# Mutating an antibody Fv against SpoIIID

The target is the sporulation transcriptional regulator SpoIIID, from Bacillota.

Target sequence: MRDYIEERAVEIADYIIENSATVRQTAKQFRISKSTVHKDVTERLLQINPSLAQEARKVLDMNKSERHIRGGMATREKYLHQHLRQM

Starting Fv, numbered sequentially along each chain: VH: QVQLQQSAAELARPGASVKMSCKASGYVSRSLIIHWVKQRPGQGLEWIGYIRPKYGNTEYNQNFKDKTTLTADKSSSTAYMQLNSLTSEDSAVYYCARIDHTRNAYYWGQGTLVTVSA VL: DIVLTQSPASLAVSLGQRATISCRASESLSVDDLDLLNWFQQTPGQPPKLLIYGASNLASGVPARFSGSGSGTDFSLNIHPMEEDDTAMYFCQQNLRYPETFGGGTKLEIK

The two are predicted to dock like this:
Amino acid sequence: MRDYIEERAVEIADYIIENSATVRQTAKQFRISKSTVHKDVTERLLQINPSLAQEARKVLDMNKSERHIRGGMATREKYLHQHLRQM
Amino acid sequence: QVQLQQSAAELARPGASVKMSCKASGYVSRSLIIHWVKQRPGQGLEWIGYIRPKYGNTEYNQNFKDKTTLTADKSSSTAYMQLNSLTSEDSAVYYCARIDHTRNAYYWGQGTLVTVSA
Amino acid sequence: DIVLTQSPASLAVSLGQRATISCRASESLSVDDLDLLNWFQQTPGQPPKLLIYGASNLASGVPARFSGSGSGTDFSLNIHPMEEDDTAMYFCQQNLRYPETFGGGTKLEIK
Repeated sequence: MRDYIEERAVEIADYIIENSATVRQTAKQFRISKSTVHKDVTERLLQINPSLAQEARKVLDMNKSERHIRGGMATREKYLHQHLRQM
Repeated sequence: QVQLQQSAAELARPGASVKMSCKASGYVSRSLIIHWVKQRPGQGLEWIGYIRPKYGNTEYNQNFKDKTTLTADKSSSTAYMQLNSLTSEDSAVYYCARIDHTRNAYYWGQGTLVTVSA
Repeated sequence: DIVLTQSPASLAVSLGQRATISCRASESLSVDDLDLLNWFQQTPGQPPKLLIYGASNLASGVPARFSGSGSGTDFSLNIHPMEEDDTAMYFCQQNLRYPETFGGGTKLEIK
């Protein structure tokens, strides 16, 4: 059973959720690579706490979706926020 | 600044139980984890286990599983450790500790001395 | 359990000289290019203080005369130059897997 890596994964997820943080922001905060953040939340955290992993993933997916839509219209942004609140 | 404040020293008789506390203050995330460590006089450090106060989940060193009970108060970020069926081998300083992974910092409480004597 | 073997158990070093403490792990402490071996200093009556994390990274507020090296199973803590305030016990610790384990400690003194 891993110690440090699992503890970090939980802390990373909580940071993402509490701050609506991107992978880049989280990587900077924890002084680790973006790929490590992604691996911690998507692969490692699923082994530890699937519910927390899903919650963090919803935040990360929203941030990715907002980046794709940022060049779009404001109306679509409101619609996406409403859908993310239901997930 | 995160601080860990531990409860006062305990003097107990063999066979008794003692319960000590470790309160985290300052910035504290919901993922707070409190580790417990034993140090007998003039000896090394032994990891006892951890608790996550917000969730109540624990992990124990097998050597301490029958000796210790880790609990927490979710609302106050306070962890507790109970030592059962005390013997002279339980006379030690008990530390609580946490790691802040964003700063790679290790925060230790000041320790709680437990003295078991007849 | 991962066993950490420190050597020497006791070391006396003259002011200004180099102190070297060794820690050997019973199995590799490497994961994702990290080496999960920490070094702690402890003065009598006080809790341990983190010096080095991840084998070689200096903790905040720790003087640069402390350094860590090694990977896998073999690790060293170096103190150069030795100063009076460095008289203490030193422990290595692994946090790769539960249970966390500590080395037996090295008592460092001024010669």

Every structure and every effect on binding described here is a computer prediction, not a measurement.

Step 1. We begin with heavy-chain I99D in CDR-H3, where Ile99 only grazes target Glu7 and Glu11. The mutation is predicted to be neutral, and the starting design remains the parent sequence. Asp99 brings a negative charge close to Glu7, and light-chain Tyr98 loses a hydrogen bond to target Asp3. Neither change seems to cost much, perhaps because position 99 contributes little to the interface.

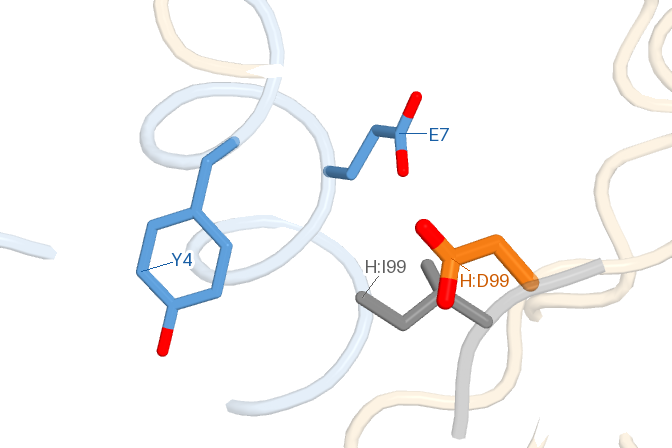
Heavy-chain I99D near target Tyr4 and Glu7, with the old side chain gray, the new one orange and target residues blue. Each close-up shows one of several predicted models, with close polar atoms joined by dashes; the description keeps to bonds found in a majority of the models.

Step 2. Light-chain L36E replaces a CDR-L1 leucine that rests against target Tyr4. This is expected to hurt, so Leu36 stays. The variant has no reliable docked model, but a carboxylate is probably a poor substitute for a hydrophobic side chain beside that aromatic ring.

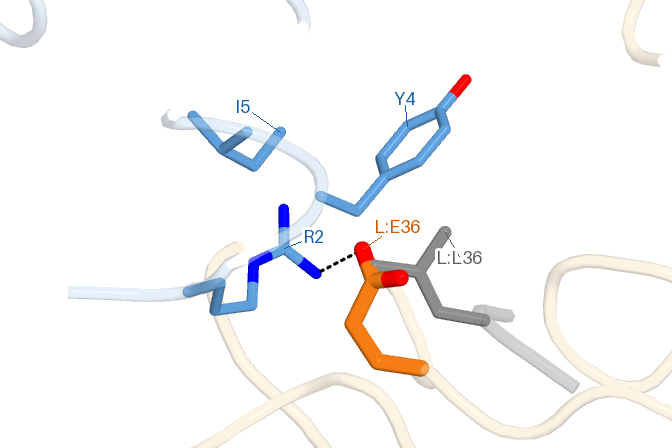
Light-chain L36E with target Arg2, Tyr4 and Ile5.

Step 3. Next, heavy-chain N104L is paired with light-chain Y98Q. Asn104 hydrogen-bonds to target Tyr4, while Tyr98, in CDR-L3, lies against target Met1 and Asp3 and hydrogen-bonds to both. The pair is predicted to be damaging and is dropped. The complex becomes uncertain, and we cannot tell which mutation is responsible.

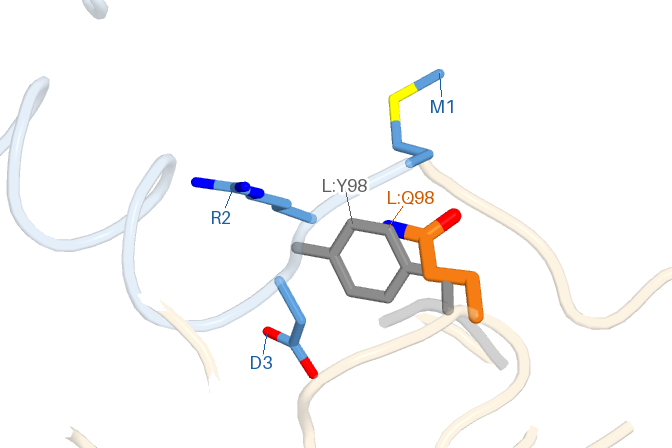
Light-chain Y98Q with target Met1, Arg2 and Asp3.

Step 4. Heavy-chain T102A trims a CDR-H3 threonine that leans on target Phe30. The change is predicted to be beneficial, and the variant becomes the parent sequence. Ala102 still touches Phe30 and adds a backbone hydrogen bond to target Glu11. The smaller side chain may let the loop settle closer to the helix.

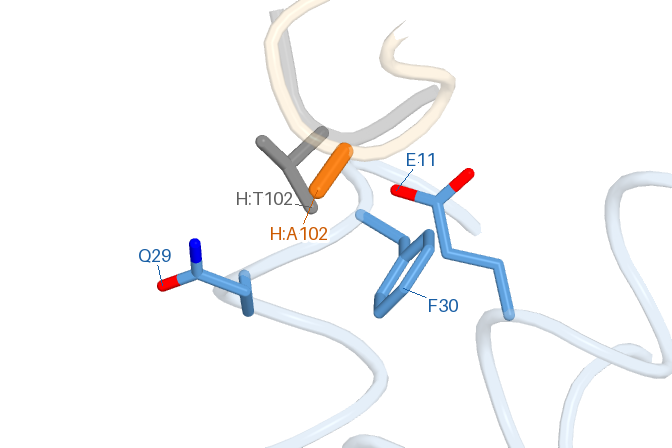
Heavy-chain T102A with target Glu11, Gln29 and Phe30.

Step 5. In CDR-H2, heavy-chain G56D puts a charge where glycine makes no lasting contact with the target. It is predicted to be tolerated, without improving on the parent sequence, so Gly56 stays. The aspartate finds no partner either, which probably explains the indifference.

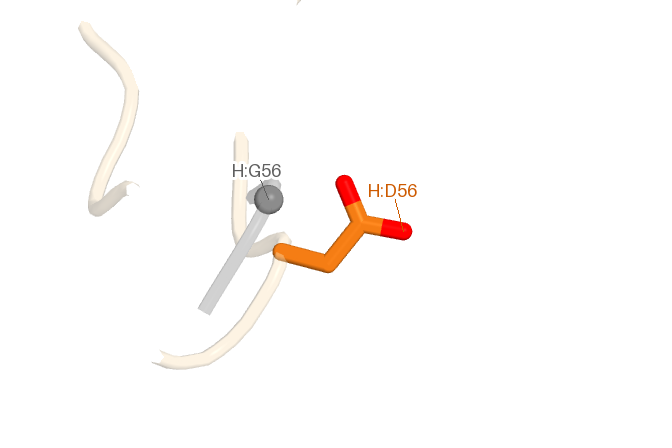
Heavy-chain G56D, with no target residue close enough to be drawn.

Step 6. Light-chain Y98R replaces a tyrosine that now covers target Met1, Arg2 and Asp3 and hydrogen-bonds to Met1, Asp3 and Glu7. The swap is predicted to be neutral and is not carried forward. Arg98 keeps the backbone bond to Met1 and forms salt bridges with target Asp3 and Glu6. These gains may be offset by reduced packing and the loss of the bond from heavy-chain Ala102 to target Glu11.

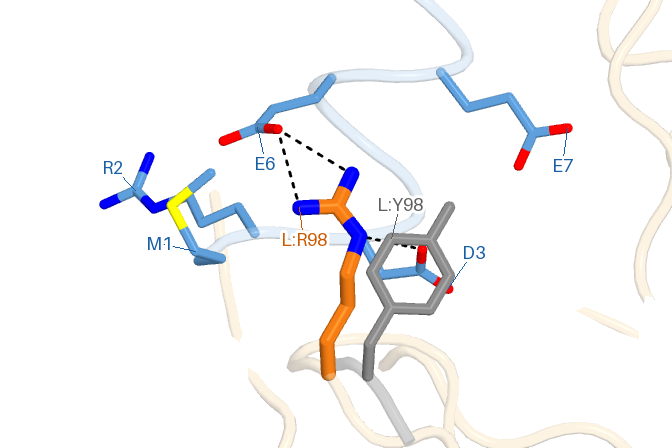
Light-chain Y98R with target Met1, Arg2, Asp3, Glu6 and Glu7.

Step 7. Heavy-chain Y27H comes together with light-chain L34N+L36F+N95R. Tyr27 hydrogen-bonds to target Glu18, both leucines touch target Tyr4, and Asn95 makes a backbone-to-backbone bond with Tyr4. The set is predicted to be severely deleterious, and we keep the parent sequence. No dependable binding mode emerges. Remodelling three neighbours of Tyr4 at once may be too much, though no single mutation can be blamed.

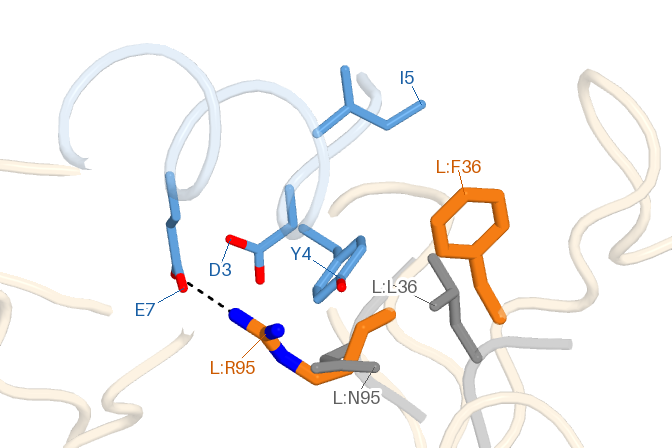
Light-chain L36F+N95R with target Asp3, Tyr4, Ile5 and Glu7.

Step 8. Now take heavy-chain N57K+N104F. Asn57, in CDR-H2, has no persistent target contact, and Asn104 by now only brushes target Tyr4 and Arg31. Together they are expected to help, giving us a new parent sequence. Phe104 packs against target Phe30 and Arg31, heavy-chain Ala102 gains a backbone bond to target Gln29, and Lys57 remains unpartnered. An aromatic ring suits a neighbouring ring and the flat face of an arginine, so Phe104 is the plausible contributor, although it is not tested alone.

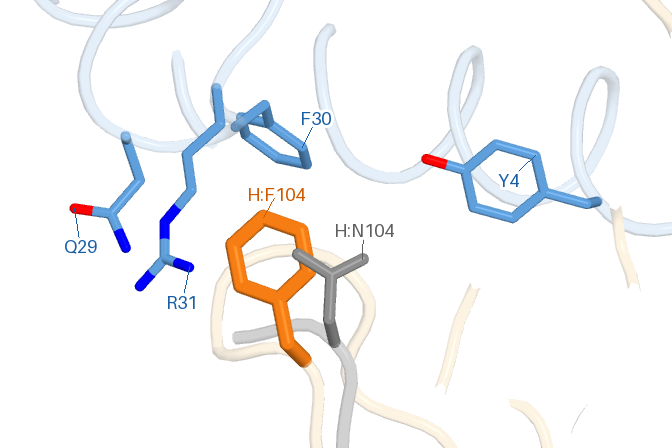
Heavy-chain N104F with target Tyr4, Gln29, Phe30 and Arg31.

Step 9. Heavy-chain S29G is combined with light-chain D32S. Ser29, in CDR-H1, is in faint contact with target Asp14, and Asp32, in CDR-L1, forms a salt bridge with target Arg44. This combination is expected to hurt badly and is set aside. The Fv can no longer be placed with confidence. Losing the salt bridge is a likely cause, but glycine could also loosen CDR-H1.

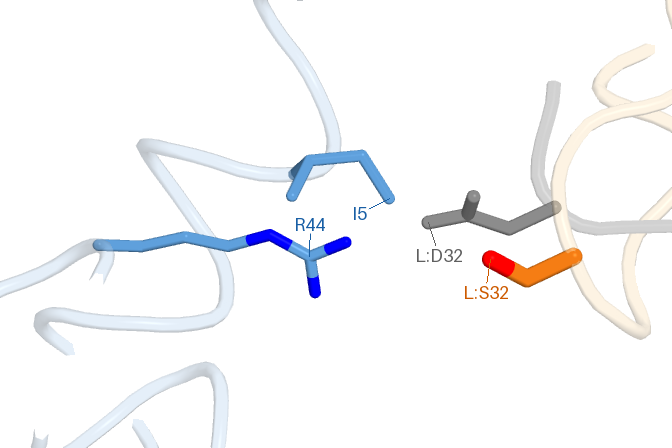
Light-chain D32S with target Ile5 and Arg44.

Step 10. Here heavy-chain Y27S joins light-chain L36I+R97E+Y98V. Tyr27 bonds to target Glu18, Leu36 meets target Tyr4, Arg97 skims target Met1 and Asp3, and Tyr98 spans the target's first three residues and reaches Glu7. The combination is predicted to be advantageous, and all four mutations enter the parent sequence. Glu97 forms a salt bridge with target Arg2, Ile36 retains Tyr4, Val98 holds Asp3 through packing and a backbone bond, and Ser27 lets go of the target. Elsewhere, heavy-chain Lys57 pairs with target Glu6 and light-chain Asp32 with target Arg8, while heavy-chain His35 loses its bond to target Glu7. Better charge matching may explain the gain, but the credit belongs to the set.

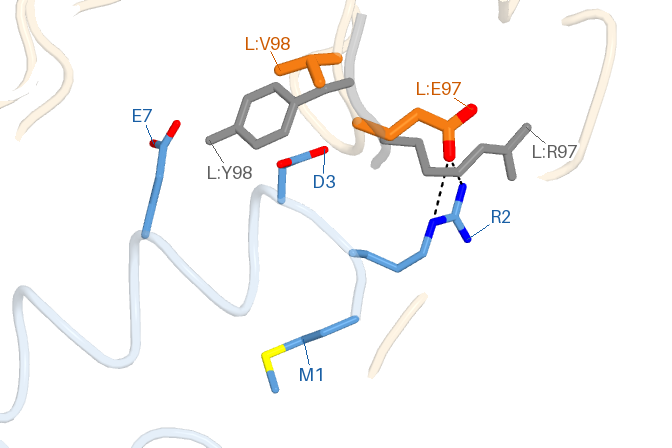
Light-chain R97E+Y98V with target Met1, Arg2, Asp3 and Glu7.

Step 11. Light-chain D32I removes an aspartate that bridges target Arg8 and Arg44, with target Asp40 nearby. The prediction is that this is highly damaging, so Asp32 is retained. There is no trustworthy model of the complex. Since this mutation stands alone, we can infer that the carboxylate matters: isoleucine cannot pair with either arginine, and neither could the serine of step 9 supply that charge.

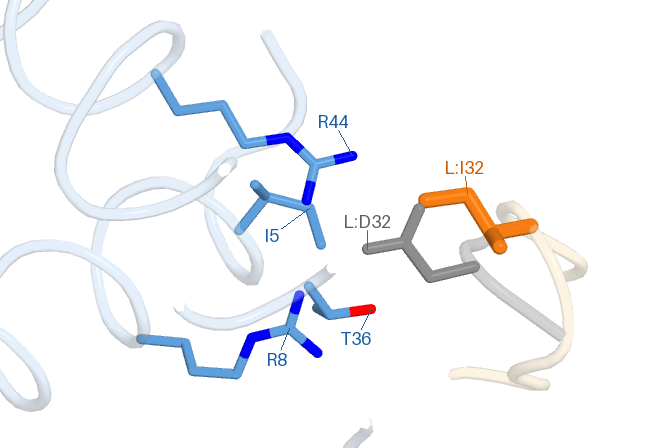
Light-chain D32I with target Ile5, Arg8, Thr36 and Arg44.

Step 12. Light-chain I36V shortens a side chain lying against target Tyr4. It is predicted to be tolerated, with no gain, and the parent sequence keeps isoleucine. Valine still reaches the ring. Leucine, isoleucine and valine all make this contact, suggesting that aliphatic character matters more than exact shape.

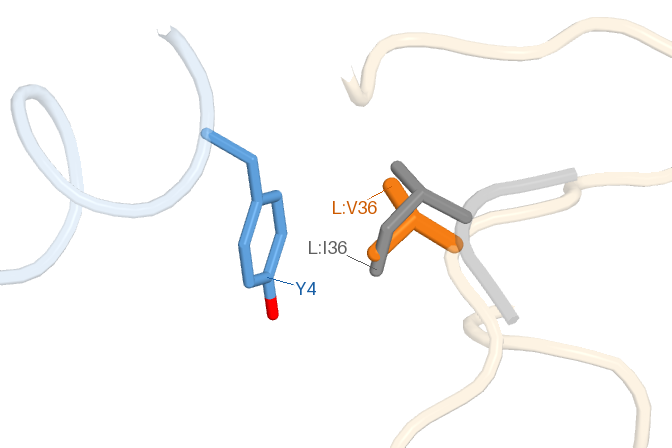
Light-chain I36V with target Tyr4.

Step 13. Heavy-chain F104P alters the residue that covers target Phe30 and Arg31. Proline is predicted to be strongly deleterious, and Phe104 remains. The docking becomes unreliable. Proline removes the aromatic surface and constrains the CDR-H3 backbone, and either effect could account for the result.

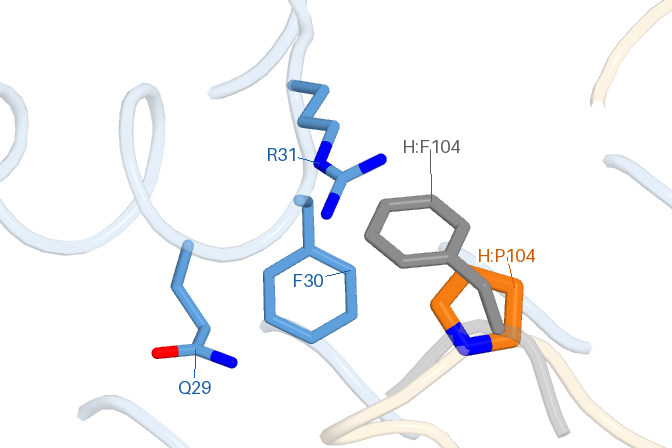
Heavy-chain F104P with target Gln29, Phe30 and Arg31.

Step 14. We turn to heavy-chain R30T+P53V+A102R+F104Y. Arg30 forms salt bridges with target Asp14 and Glu55, and Pro53 has no regular target contact. Ala102 makes backbone bonds to target Glu11 and Gln29 and touches target Phe30, while Phe104 meets Phe30 and Arg31. These changes are expected to hurt a great deal, and none is kept. No clear bound arrangement is found. Threonine gives up two salt bridges and arginine may crowd position 102, but the effects cannot be separated.

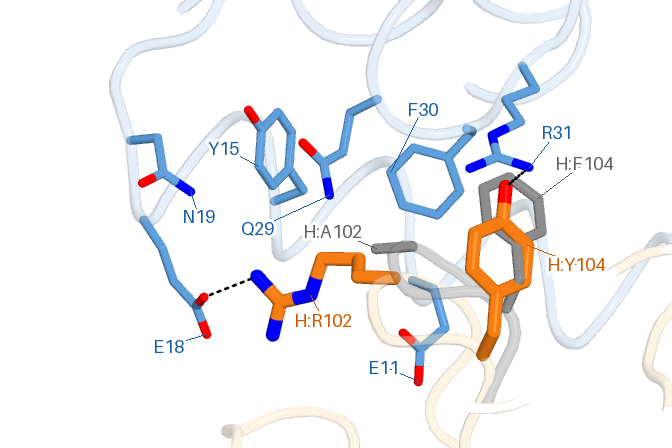
Heavy-chain A102R+F104Y with target residues including Glu11, Gln29, Phe30 and Arg31.

Step 15. Heavy-chain S29V+H101D changes one peripheral and one central residue. Ser29 lightly touches target Asp14 and Glu18, whereas His101 sits among target Tyr4, Glu7, Glu11 and Phe30, hydrogen-bonding to Glu7 and, through the backbone, to Glu11. The pair is predicted to be very damaging, leaving the parent sequence unchanged. The model of the complex is inconclusive. An aspartate between two glutamates should be repelled, which makes H101D the likelier cause, though it is not isolated.

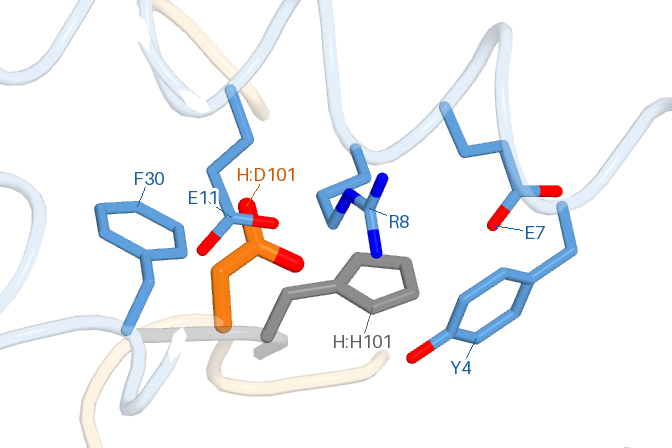
Heavy-chain H101D with target Tyr4, Glu7, Arg8, Glu11 and Phe30.

Step 16. Heavy-chain S29L enlarges that same serine at the edge of target Asp14 and Glu18. Leucine is predicted to be beneficial and joins the parent sequence. It barely reaches those residues itself, so its own contacts do not explain the gain. Neighbouring heavy-chain Arg30 does acquire a backbone bond to Asp14, hinting at a better-positioned CDR-H1.

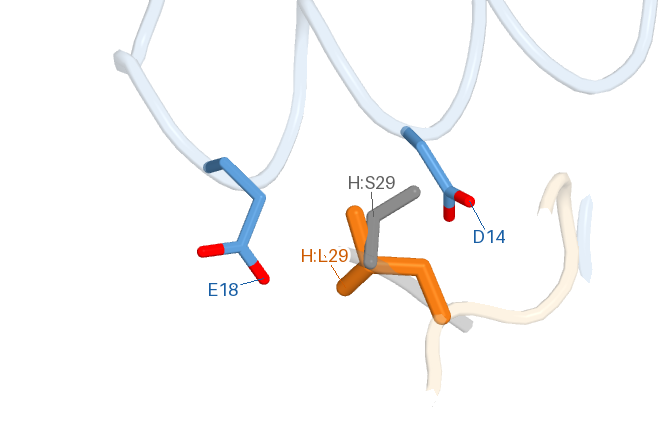
Heavy-chain S29L with target Asp14 and Glu18.

Step 17. Heavy-chain Y55S+H101M+R103Y is joined by light-chain Y53F. Tyr55 hydrogen-bonds to target Asn49, His101 occupies its site beside target Glu7 and Glu11, Arg103 grazes target Gln29, and the framework residue Tyr53 hydrogen-bonds to target Tyr4. The set is predicted to be severely deleterious and is not adopted. The Fv shifts on the target: Met101 only brushes target Gln47, the other new residues make no stable contact, and heavy-chain Arg30 loses target Asp14 and Leu52. Removing several hydrogen-bonding groups together probably unseats the interface.

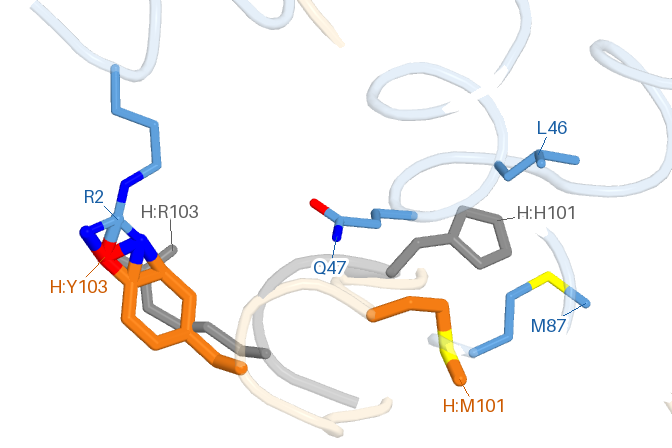
Heavy-chain H101M+R103Y with target Arg2, Leu46, Gln47 and Met87.

The best design is the one from step 16, carrying heavy-chain Y27S+S29L+N57K+T102A+N104F and light-chain L36I+R97E+Y98V. It is predicted to be far better than the start, with a confidently modelled interface.

Final sequence: VH: QVQLQQSAAELARPGASVKMSCKASGSVLRSLIIHWVKQRPGQGLEWIGYIRPKYGKTEYNQNFKDKTTLTADKSSSTAYMQLNSLTSEDSAVYYCARIDHARFAYYWGQGTLVTVSA VL: DIVLTQSPASLAVSLGQRATISCRASESLSVDDLDILNWFQQTPGQPPKLLIYGASNLASGVPARFSGSGSGTDFSLNIHPMEEDDTAMYFCQQNLEVPETFGGGTKLEIK

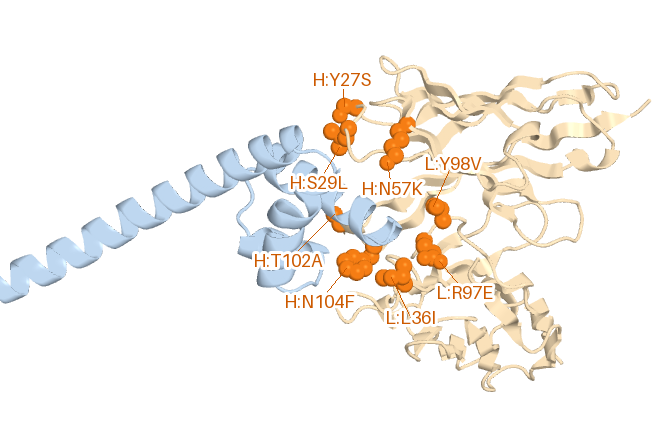
The whole final complex, with the target pale blue, the binder pale orange and side chains that differ from the start as orange spheres.

So what does SpoIIID want from a binder? The predictions favor matching the charges on and around its N-terminal helix. The clearest case is light-chain Asp32, between target Arg8 and Arg44. Light-chain Glu97 also meets target Arg2, heavy-chain Lys57 meets target Glu6, and heavy-chain Arg30 meets target Asp14 and Glu55, though these pairings are not tested singly.

In the heavy chain, the predictions favor keeping His101 against target Glu7 and Glu11, a small residue at 102, and phenylalanine at 104 over target Phe30 and Arg31, with leucine preferred to serine at 29. In the light chain, they favor an aliphatic residue at 36 against target Tyr4. Light-chain position 98 is more permissive, holding the target's N-terminus partly through backbone bonds. The changes to avoid are loss of the light-chain Asp32 charge, glutamate at light-chain 36, proline at heavy-chain 104 and, less certainly, an acid at heavy-chain 101.